# Mutations in a minibinder against a protein-tyrosine-phosphatase

The target is a protein-tyrosine-phosphatase from Gammaproteobacteria.

Target sequence: MNYKEINSILFVCMGNICRSPSAEAVFRHKVKEKGISLIIDSAGTTGSHAREKPDHRAQKIGTERGYSFDKIKARKVIVEDFTKFDLVLAMDEHNVKELKKLAPEHLHEKIQLFLEYADNFEEREVPDPYYGGARGFKLVLDLVEDASDGLLKKLA

Starting binder sequence: QFSEESAILLRQTEYLLRKYRELPIAGELLAAYERLRATGSDADFDALYEVWREAIERGREAERRQ

This is the structural model for those sequences.
Amino acid sequence: MNYKEINSILFVCMGNICRSPSAEAVFRHKVKEKGISLIIDSAGTTGSHAREKPDHRAQKIGTERGYSFDKIKARKVIVEDFTKFDLVLAMDEHNVKELKKLAPEHLHEKIQLFLEYADNFEEREVPDPYYGGARGFKLVLDLVEDASDGLLKKLA
Amino acid sequence: QFSEESAILLRQTEYLLRKYRELPIAGELLAAYERLRATGSDADFDALYEVWREAIERGREAERRQ
Repeated sequence: MNYKEINSILFVCMGNICRSPSAEAVFRHKVKEKGISLIIDSAGTTGSHAREKPDHRAQKIGTERGYSFDKIKARKVIVEDFTKFDLVLAMDEHNVKELKKLAPEHLHEKIQLFLEYADNFEEREVPDPYYGGARGFKLVLDLVEDASDGLLKKLA
Repeated sequence: QFSEESAILLRQTEYLLRKYRELPIAGELLAAYERLRATGSDADFDALYEVWREAIERGREAERRQ
């Protein structure tokens, strides 16, 4: 992959209310700190939460760390996303499978697990915190922070 | 039995102990890891979590200097 040609990144989880909005908020904050200009968005493999704001627990814990969830609203991934975005970062393998059902085969190489960029974690998947407590949301942020830093190293 | 969150934290701490074993914080990290492994308690989770986050920051600082 030629990271110099990446100008747009889409973060994807199932519902687009917990994990992928957190990844979007964290990554947008970090690229702004570095003065990097990128198109950043998030979406879900399902439309079950379409137009909802991010989960309030994700927002609470994320804003305590200084991240903004402003203007993030859940939406379903559409086929045009695979042309519009240079890199599509899934939270888990189930997301990858659902994305590959939608994406044309020649664009499948755009789809990667986000945690492949993590330096301080061996986890390959971001766990879904929806049915857990505050600790799950904190761990999601730790994972997406580390993967964001790892990805930024490649973009620089 | 550990919660999902505790199991993740313990596994990731094992990884950091291998990756950053030469950092001064490694001793404190190991001690907090062993306490959570022994007890599974919420208090020991919180203690390990704080040391674990500090260890990641110290590791990133060390890598930037090299």

All structures and outcomes described here are computed predictions, not measurements.

## E4L

In a word, the predicted effect of E4L is neutral. Glu4, in the binder's first helix, only grazes target Pro127, and leucine does the same. The position seems too peripheral for a hydrophobic side chain to find much to cover. The starting design remains the current lead.

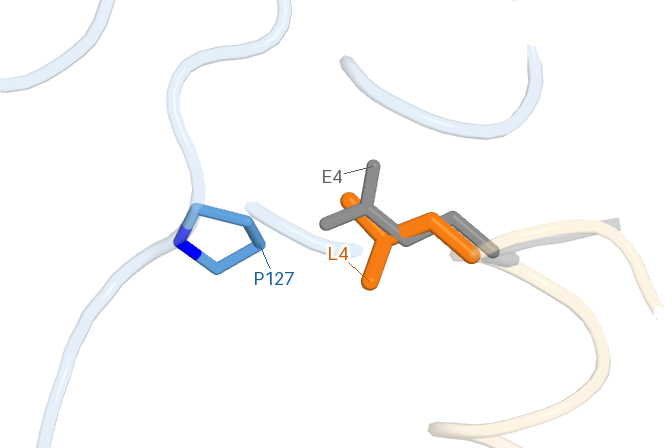
E4L beside target Pro127, with the old side chain in gray, the new one in orange and target residues in blue. In every panel, a dashed line is a polar contact in that particular model; a bond that most other predictions lack is treated as absent in the text.

## Y49E

Once Y49E is introduced, the predicted interaction weakens sharply. Tyr49, in the binder's third helix, hydrogen-bonds to target Arg65 and Asp142 and rests against Lys138, Leu139 and Asp142. The candidate cannot be placed reliably on the target and is dropped. Glutamate removes the ring and would put a negative charge near Asp142, and either change could contribute.

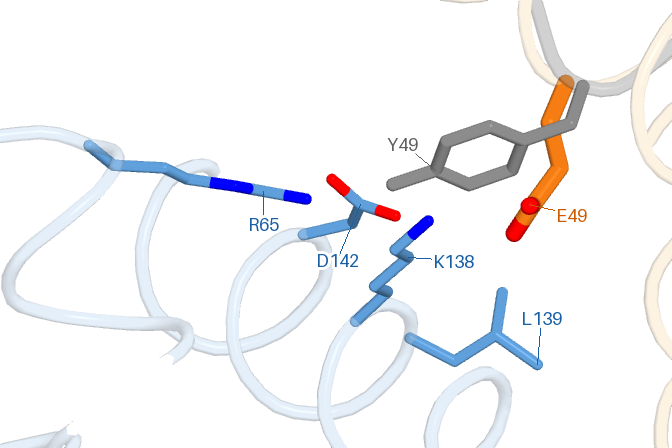
Y49E laid onto the earlier design's pose, with target Arg65, Lys138, Leu139 and Asp142.

## Y49W

If the binder takes on Y49W, its engagement with the target is expected to suffer. No dependable binding arrangement emerges. Tryptophan is aromatic, but it is bulkier and has no hydroxyl, so it probably cannot reproduce tyrosine's bonds to target Arg65 and Asp142. The binder keeps Tyr49.

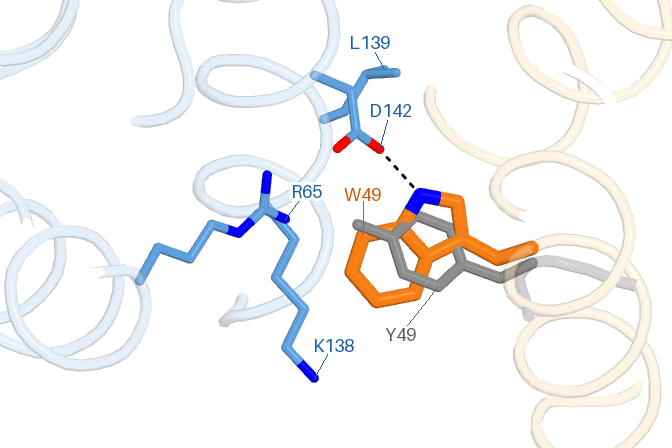
Y49W with target Arg65, Lys138, Leu139 and Asp142.

## I8Q

Between I8Q and the current lead, the predicted advantage goes to the candidate. In the binder's first helix, Ile8 lies against target Glu123 and Pro127, whereas Gln8 meets Leu139. Elsewhere, binder Arg11 loses its salt bridge to target Glu123, and binder Gln12 and Lys19 lose hydrogen bonds to the target's Glu122 backbone and Asn120, respectively. Reaching Leu139 may help, but given these losses the contacts do not readily explain the gain. I8Q is carried forward.

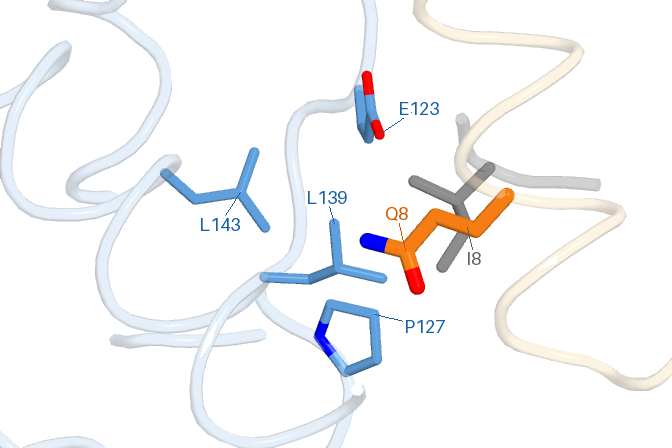
I8Q with target Glu123, Pro127, Leu139 and Leu143.

## Y20F

With Y20F, computed binding comes out weaker than for the current lead. Tyr20, in the binder's first helix, both touches and hydrogen-bonds to target Asn120, which phenylalanine scarcely reaches. Binder Lys19 regains its bond to Asn120, apparently without making up for the missing hydroxyl. Tyr20 stays.

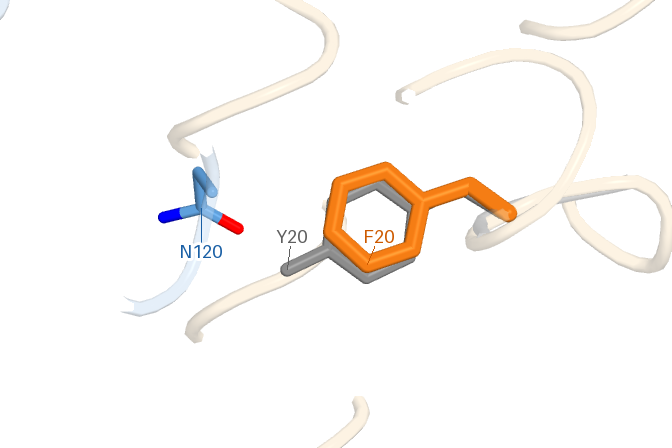
Y20F beside target Asn120.

## E5R

The short verdict on E5R is that predicted binding is far worse. Glu5, in the binder's first helix, sits against target Arg135 and Leu139, and with arginine there the binder has no well-defined placement. Repulsion between the new positive charge and Arg135 is a plausible cause. The mutation is not kept.

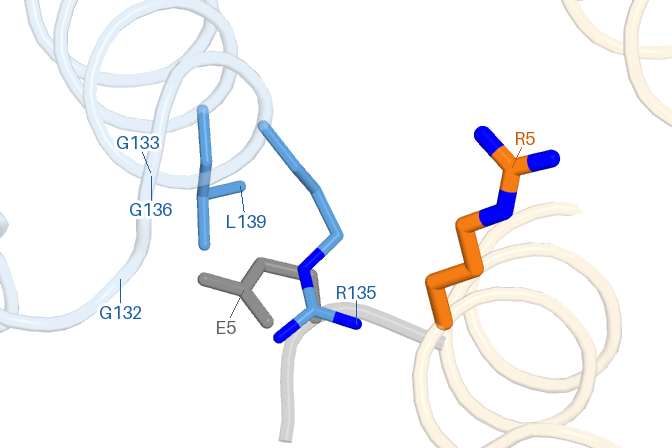
E5R with target Gly132, Gly133, Arg135, Gly136 and Leu139.

## R18F

Once R18F is in place, the modelled interaction weakens. Arg18, in the binder's first helix, forms a salt bridge with target Glu122, while phenylalanine finds no lasting contact. An uncharged ring seems a poor partner for this acidic loop, and the binder retains Arg18.

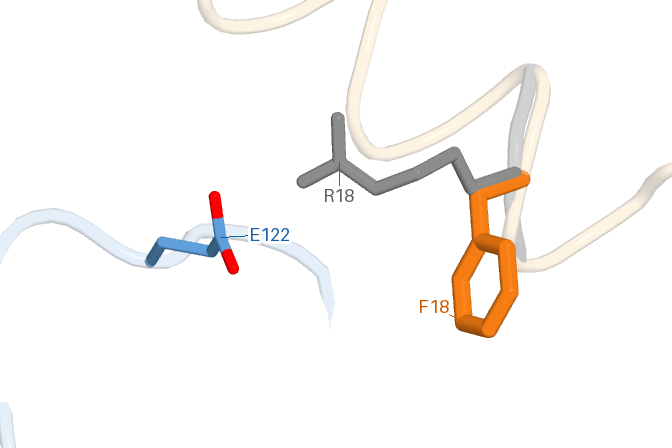
R18F beside target Glu122.

## Y49Q

If the binder adopts Y49Q, its engagement is predicted to be severely impaired. The complex becomes too uncertain for contacts to be assigned. Glutamine could in principle hydrogen-bond to target Arg65 and Asp142, but it lacks tyrosine's reach and broad packing surface. Because it is neutral, charge alone probably does not explain the earlier glutamate result. The current lead is unchanged.

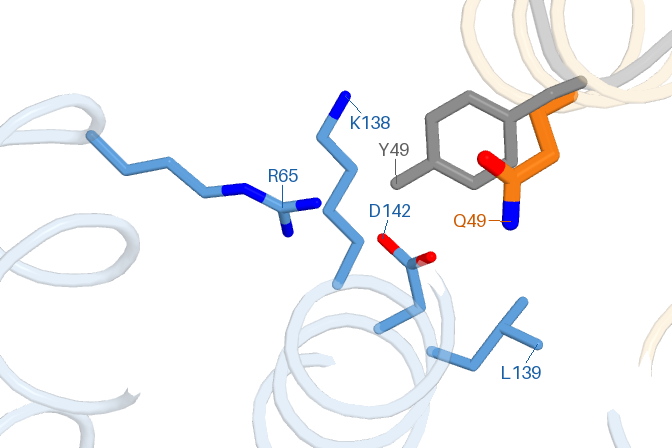
Y49Q laid onto the earlier design's pose, with target Arg65, Lys138, Leu139 and Asp142.

## Y15R

Between Y15R and the current lead, predicted binding favors the lead by a wide margin. Tyr15, in the binder's first helix, hydrogen-bonds to the backbone of target Asp119 and lies along Asn120, Phe121 and Glu122. Arginine yields no trustworthy arrangement despite the acidic residues nearby, which suggests that the ring's fit along this loop matters more than complementary charge. Tyr15 stays.

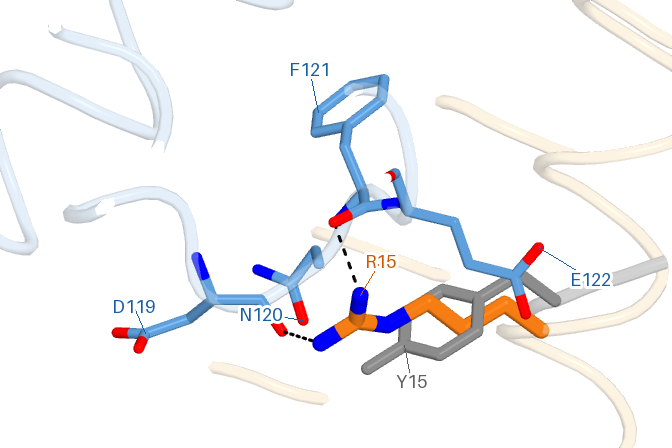
Y15R with target Asp119, Asn120, Phe121 and Glu122.

## F45Y

With F45Y, predicted binding comes out stronger than for the current lead. At this site in the binder's third helix, either ring rests on target Arg135, and the added hydroxyl makes no evident hydrogen bond to the target.

The differences lie elsewhere. Binder Glu5 gains a salt bridge to Arg135, while binder Glu5 and Tyr49 lose contact with target Leu139, and binder Asp42 no longer packs against Arg135. The benefit may therefore be indirect. The current lead becomes I8Q+F45Y.

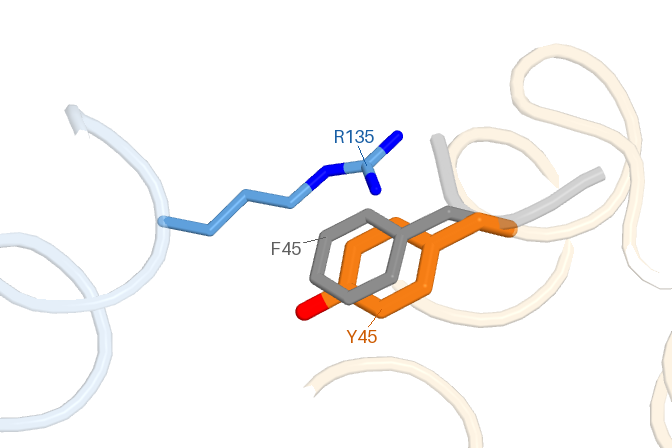
F45Y beside target Arg135.

## R53Y

In a word, the prediction for R53Y is worse. Arg53, in the binder's third helix, forms salt bridges with target Asp142 and Glu145, though it lies close to the similarly charged Arg65. Tyrosine removes that repulsion, hydrogen-bonds to Arg65 and Glu145, and leans on Arg65 and Asp142. Binder Gln8 also loses touch with target Leu139. The salt bridges appear to be worth more than their neutral replacements, and Arg53 is retained.

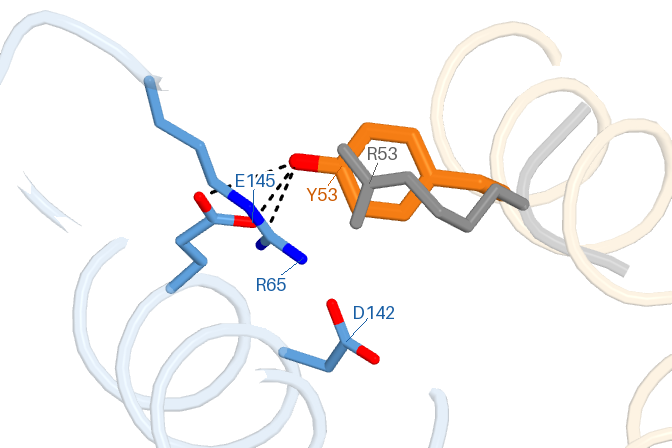
R53Y with target Arg65, Asp142 and Glu145.

## E5R revisited

Once E5R is introduced into I8Q+F45Y, the predicted interaction weakens. This time binder Arg5 can be placed against target Arg135, but the salt bridge made by Glu5 is gone. The penalty is milder than before and again consistent with repulsion between like charges. The candidate is set aside.

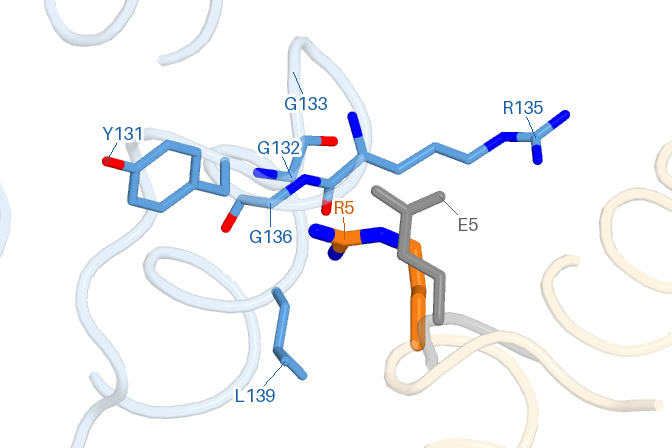
E5R with target Tyr131, Gly132, Gly133, Arg135, Gly136 and Leu139.

## E5Y

If the binder takes on E5Y, its engagement is expected to be roughly preserved. Tyrosine gives up the salt bridge to target Arg135, but hydrogen-bonds to the backbone of Gly132 and covers Gly132, Arg135 and Gly136. These contacts seem to compensate, so binder position 5 need not be acidic. The current lead keeps Glu5.

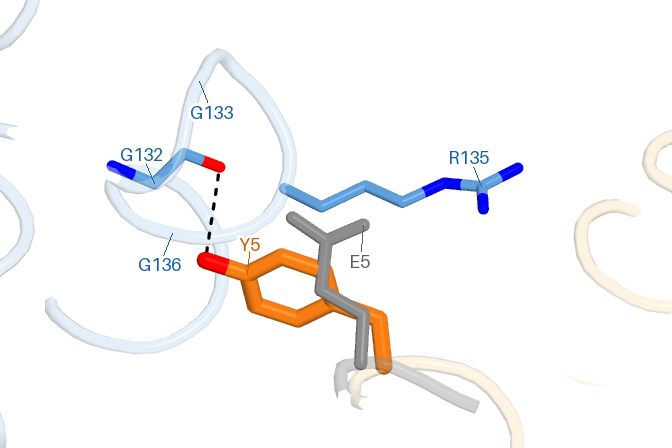
E5Y with target Gly132, Gly133, Arg135 and Gly136.

## Q12Y

Set against the current lead, Q12Y has a large advantage in predicted binding. Gln12, in the binder's first helix, touches target Phe121 and Glu123 and hydrogen-bonds to the latter. Tyrosine gives up that bond but keeps the packing and extends it to target Leu139 and Leu143. The ring probably covers a hydrophobic patch between the target's loop and helix that a polar amide suits less well.

Binder Glu5 and Tyr49 also regain contact with Leu139, and Glu5 meets target Gly136. The gain comes even though Glu5 loses its salt bridge to target Arg135 and binder Ile56 leaves target Phe121. The current lead becomes I8Q+Q12Y+F45Y.

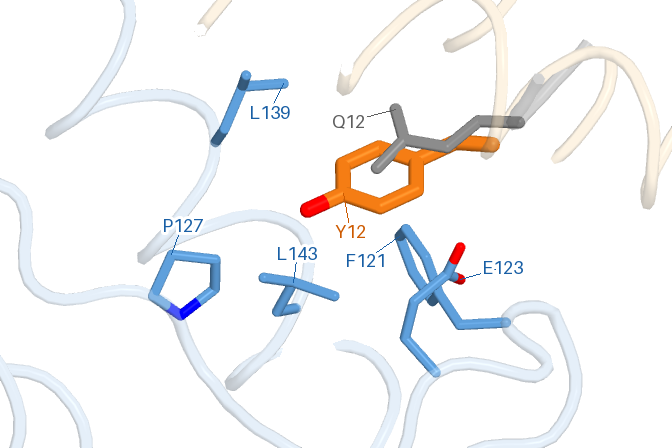
Q12Y with target Phe121, Glu123, Pro127, Leu139 and Leu143.

## Q8R

With Q8R, computed binding comes out about equal to that of the current lead. Binder Gln8 now touches target Pro127 and Leu139, and arginine keeps only the Pro127 contact. The loss may matter little because binder Tyr12 also covers Leu139. Gln8 stays.

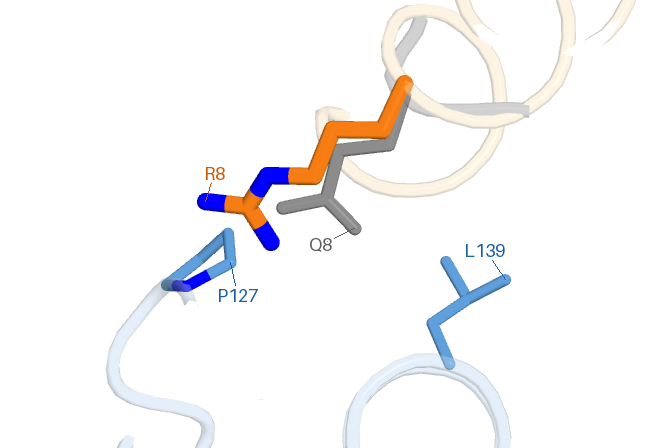
Q8R with target Pro127 and Leu139.

## Y49F

Put briefly, Y49F is predicted to be far worse. Phenylalanine keeps the ring that lies against target Leu139 and Asp142 and lacks only the hydroxyl that bonds to Arg65 and Asp142, yet the binder can no longer be positioned reliably. This points to the hydroxyl as a major part of what binder Tyr49 contributes. The mutation is discarded.

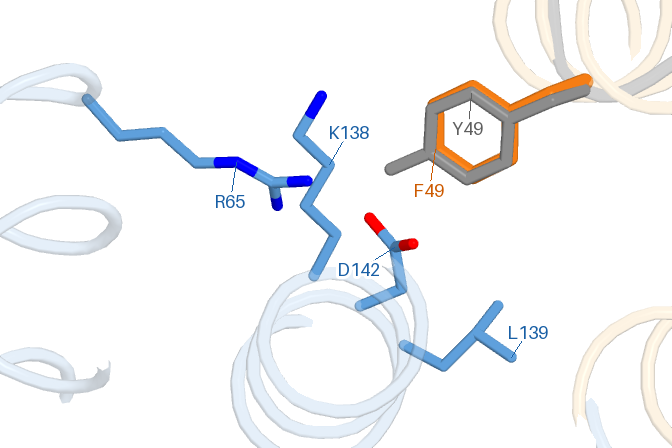
Y49F laid onto the earlier design's pose, with target Arg65, Lys138, Leu139 and Asp142.

## The resulting design and the target's preferences

The best design overall is I8Q+Q12Y+F45Y. Its interface is modelled with confidence, and it is predicted to bind far better than the starting design.

Final binder sequence: QFSEESAQLLRYTEYLLRKYRELPIAGELLAAYERLRATGSDADYDALYEVWREAIERGREAERRQ

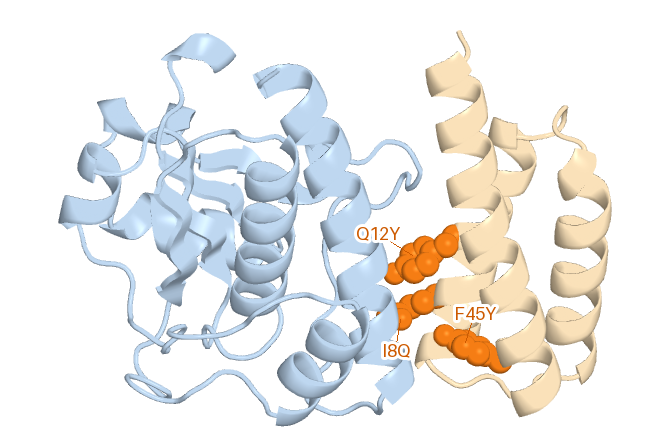
The whole final complex, with the target in pale blue, the binder in pale orange and the side chains of I8Q+Q12Y+F45Y as orange spheres.

The predictions favor an interface carried by tyrosines on the binder's first and third helices. Tyr12, the largest gain, reaches the hydrophobic patch of target Phe121, Leu139 and Leu143. Binder position 49 appears to need both ring and hydroxyl opposite target Arg65 and Asp142, since glutamate, glutamine, tryptophan and phenylalanine all fall short. Binder Tyr15 and Tyr20 combine packing with hydrogen bonds along the target loop around Asn120. Tyrosine is also preferred to phenylalanine at binder position 45, for less obvious reasons.

Around these rings, the predictions favor complementary charges, with binder Arg18 facing target Glu122 and binder Arg53 facing target Asp142 and Glu145. Salt bridges also join binder Asp42 and Asp46 to target Arg135, and binder Arg60 to target Asp146 and Asp149, though no candidate tests them.

There is more latitude near the start of the binder's first helix, where position 4 accepts leucine, position 5 tyrosine and position 8 arginine. The changes the predictions disfavor are placing a positive charge at position 5 beside target Arg135, trading the salt bridges of binder Arg18 or Arg53 for aromatic rings, and removing a tyrosine hydroxyl that bonds to the target.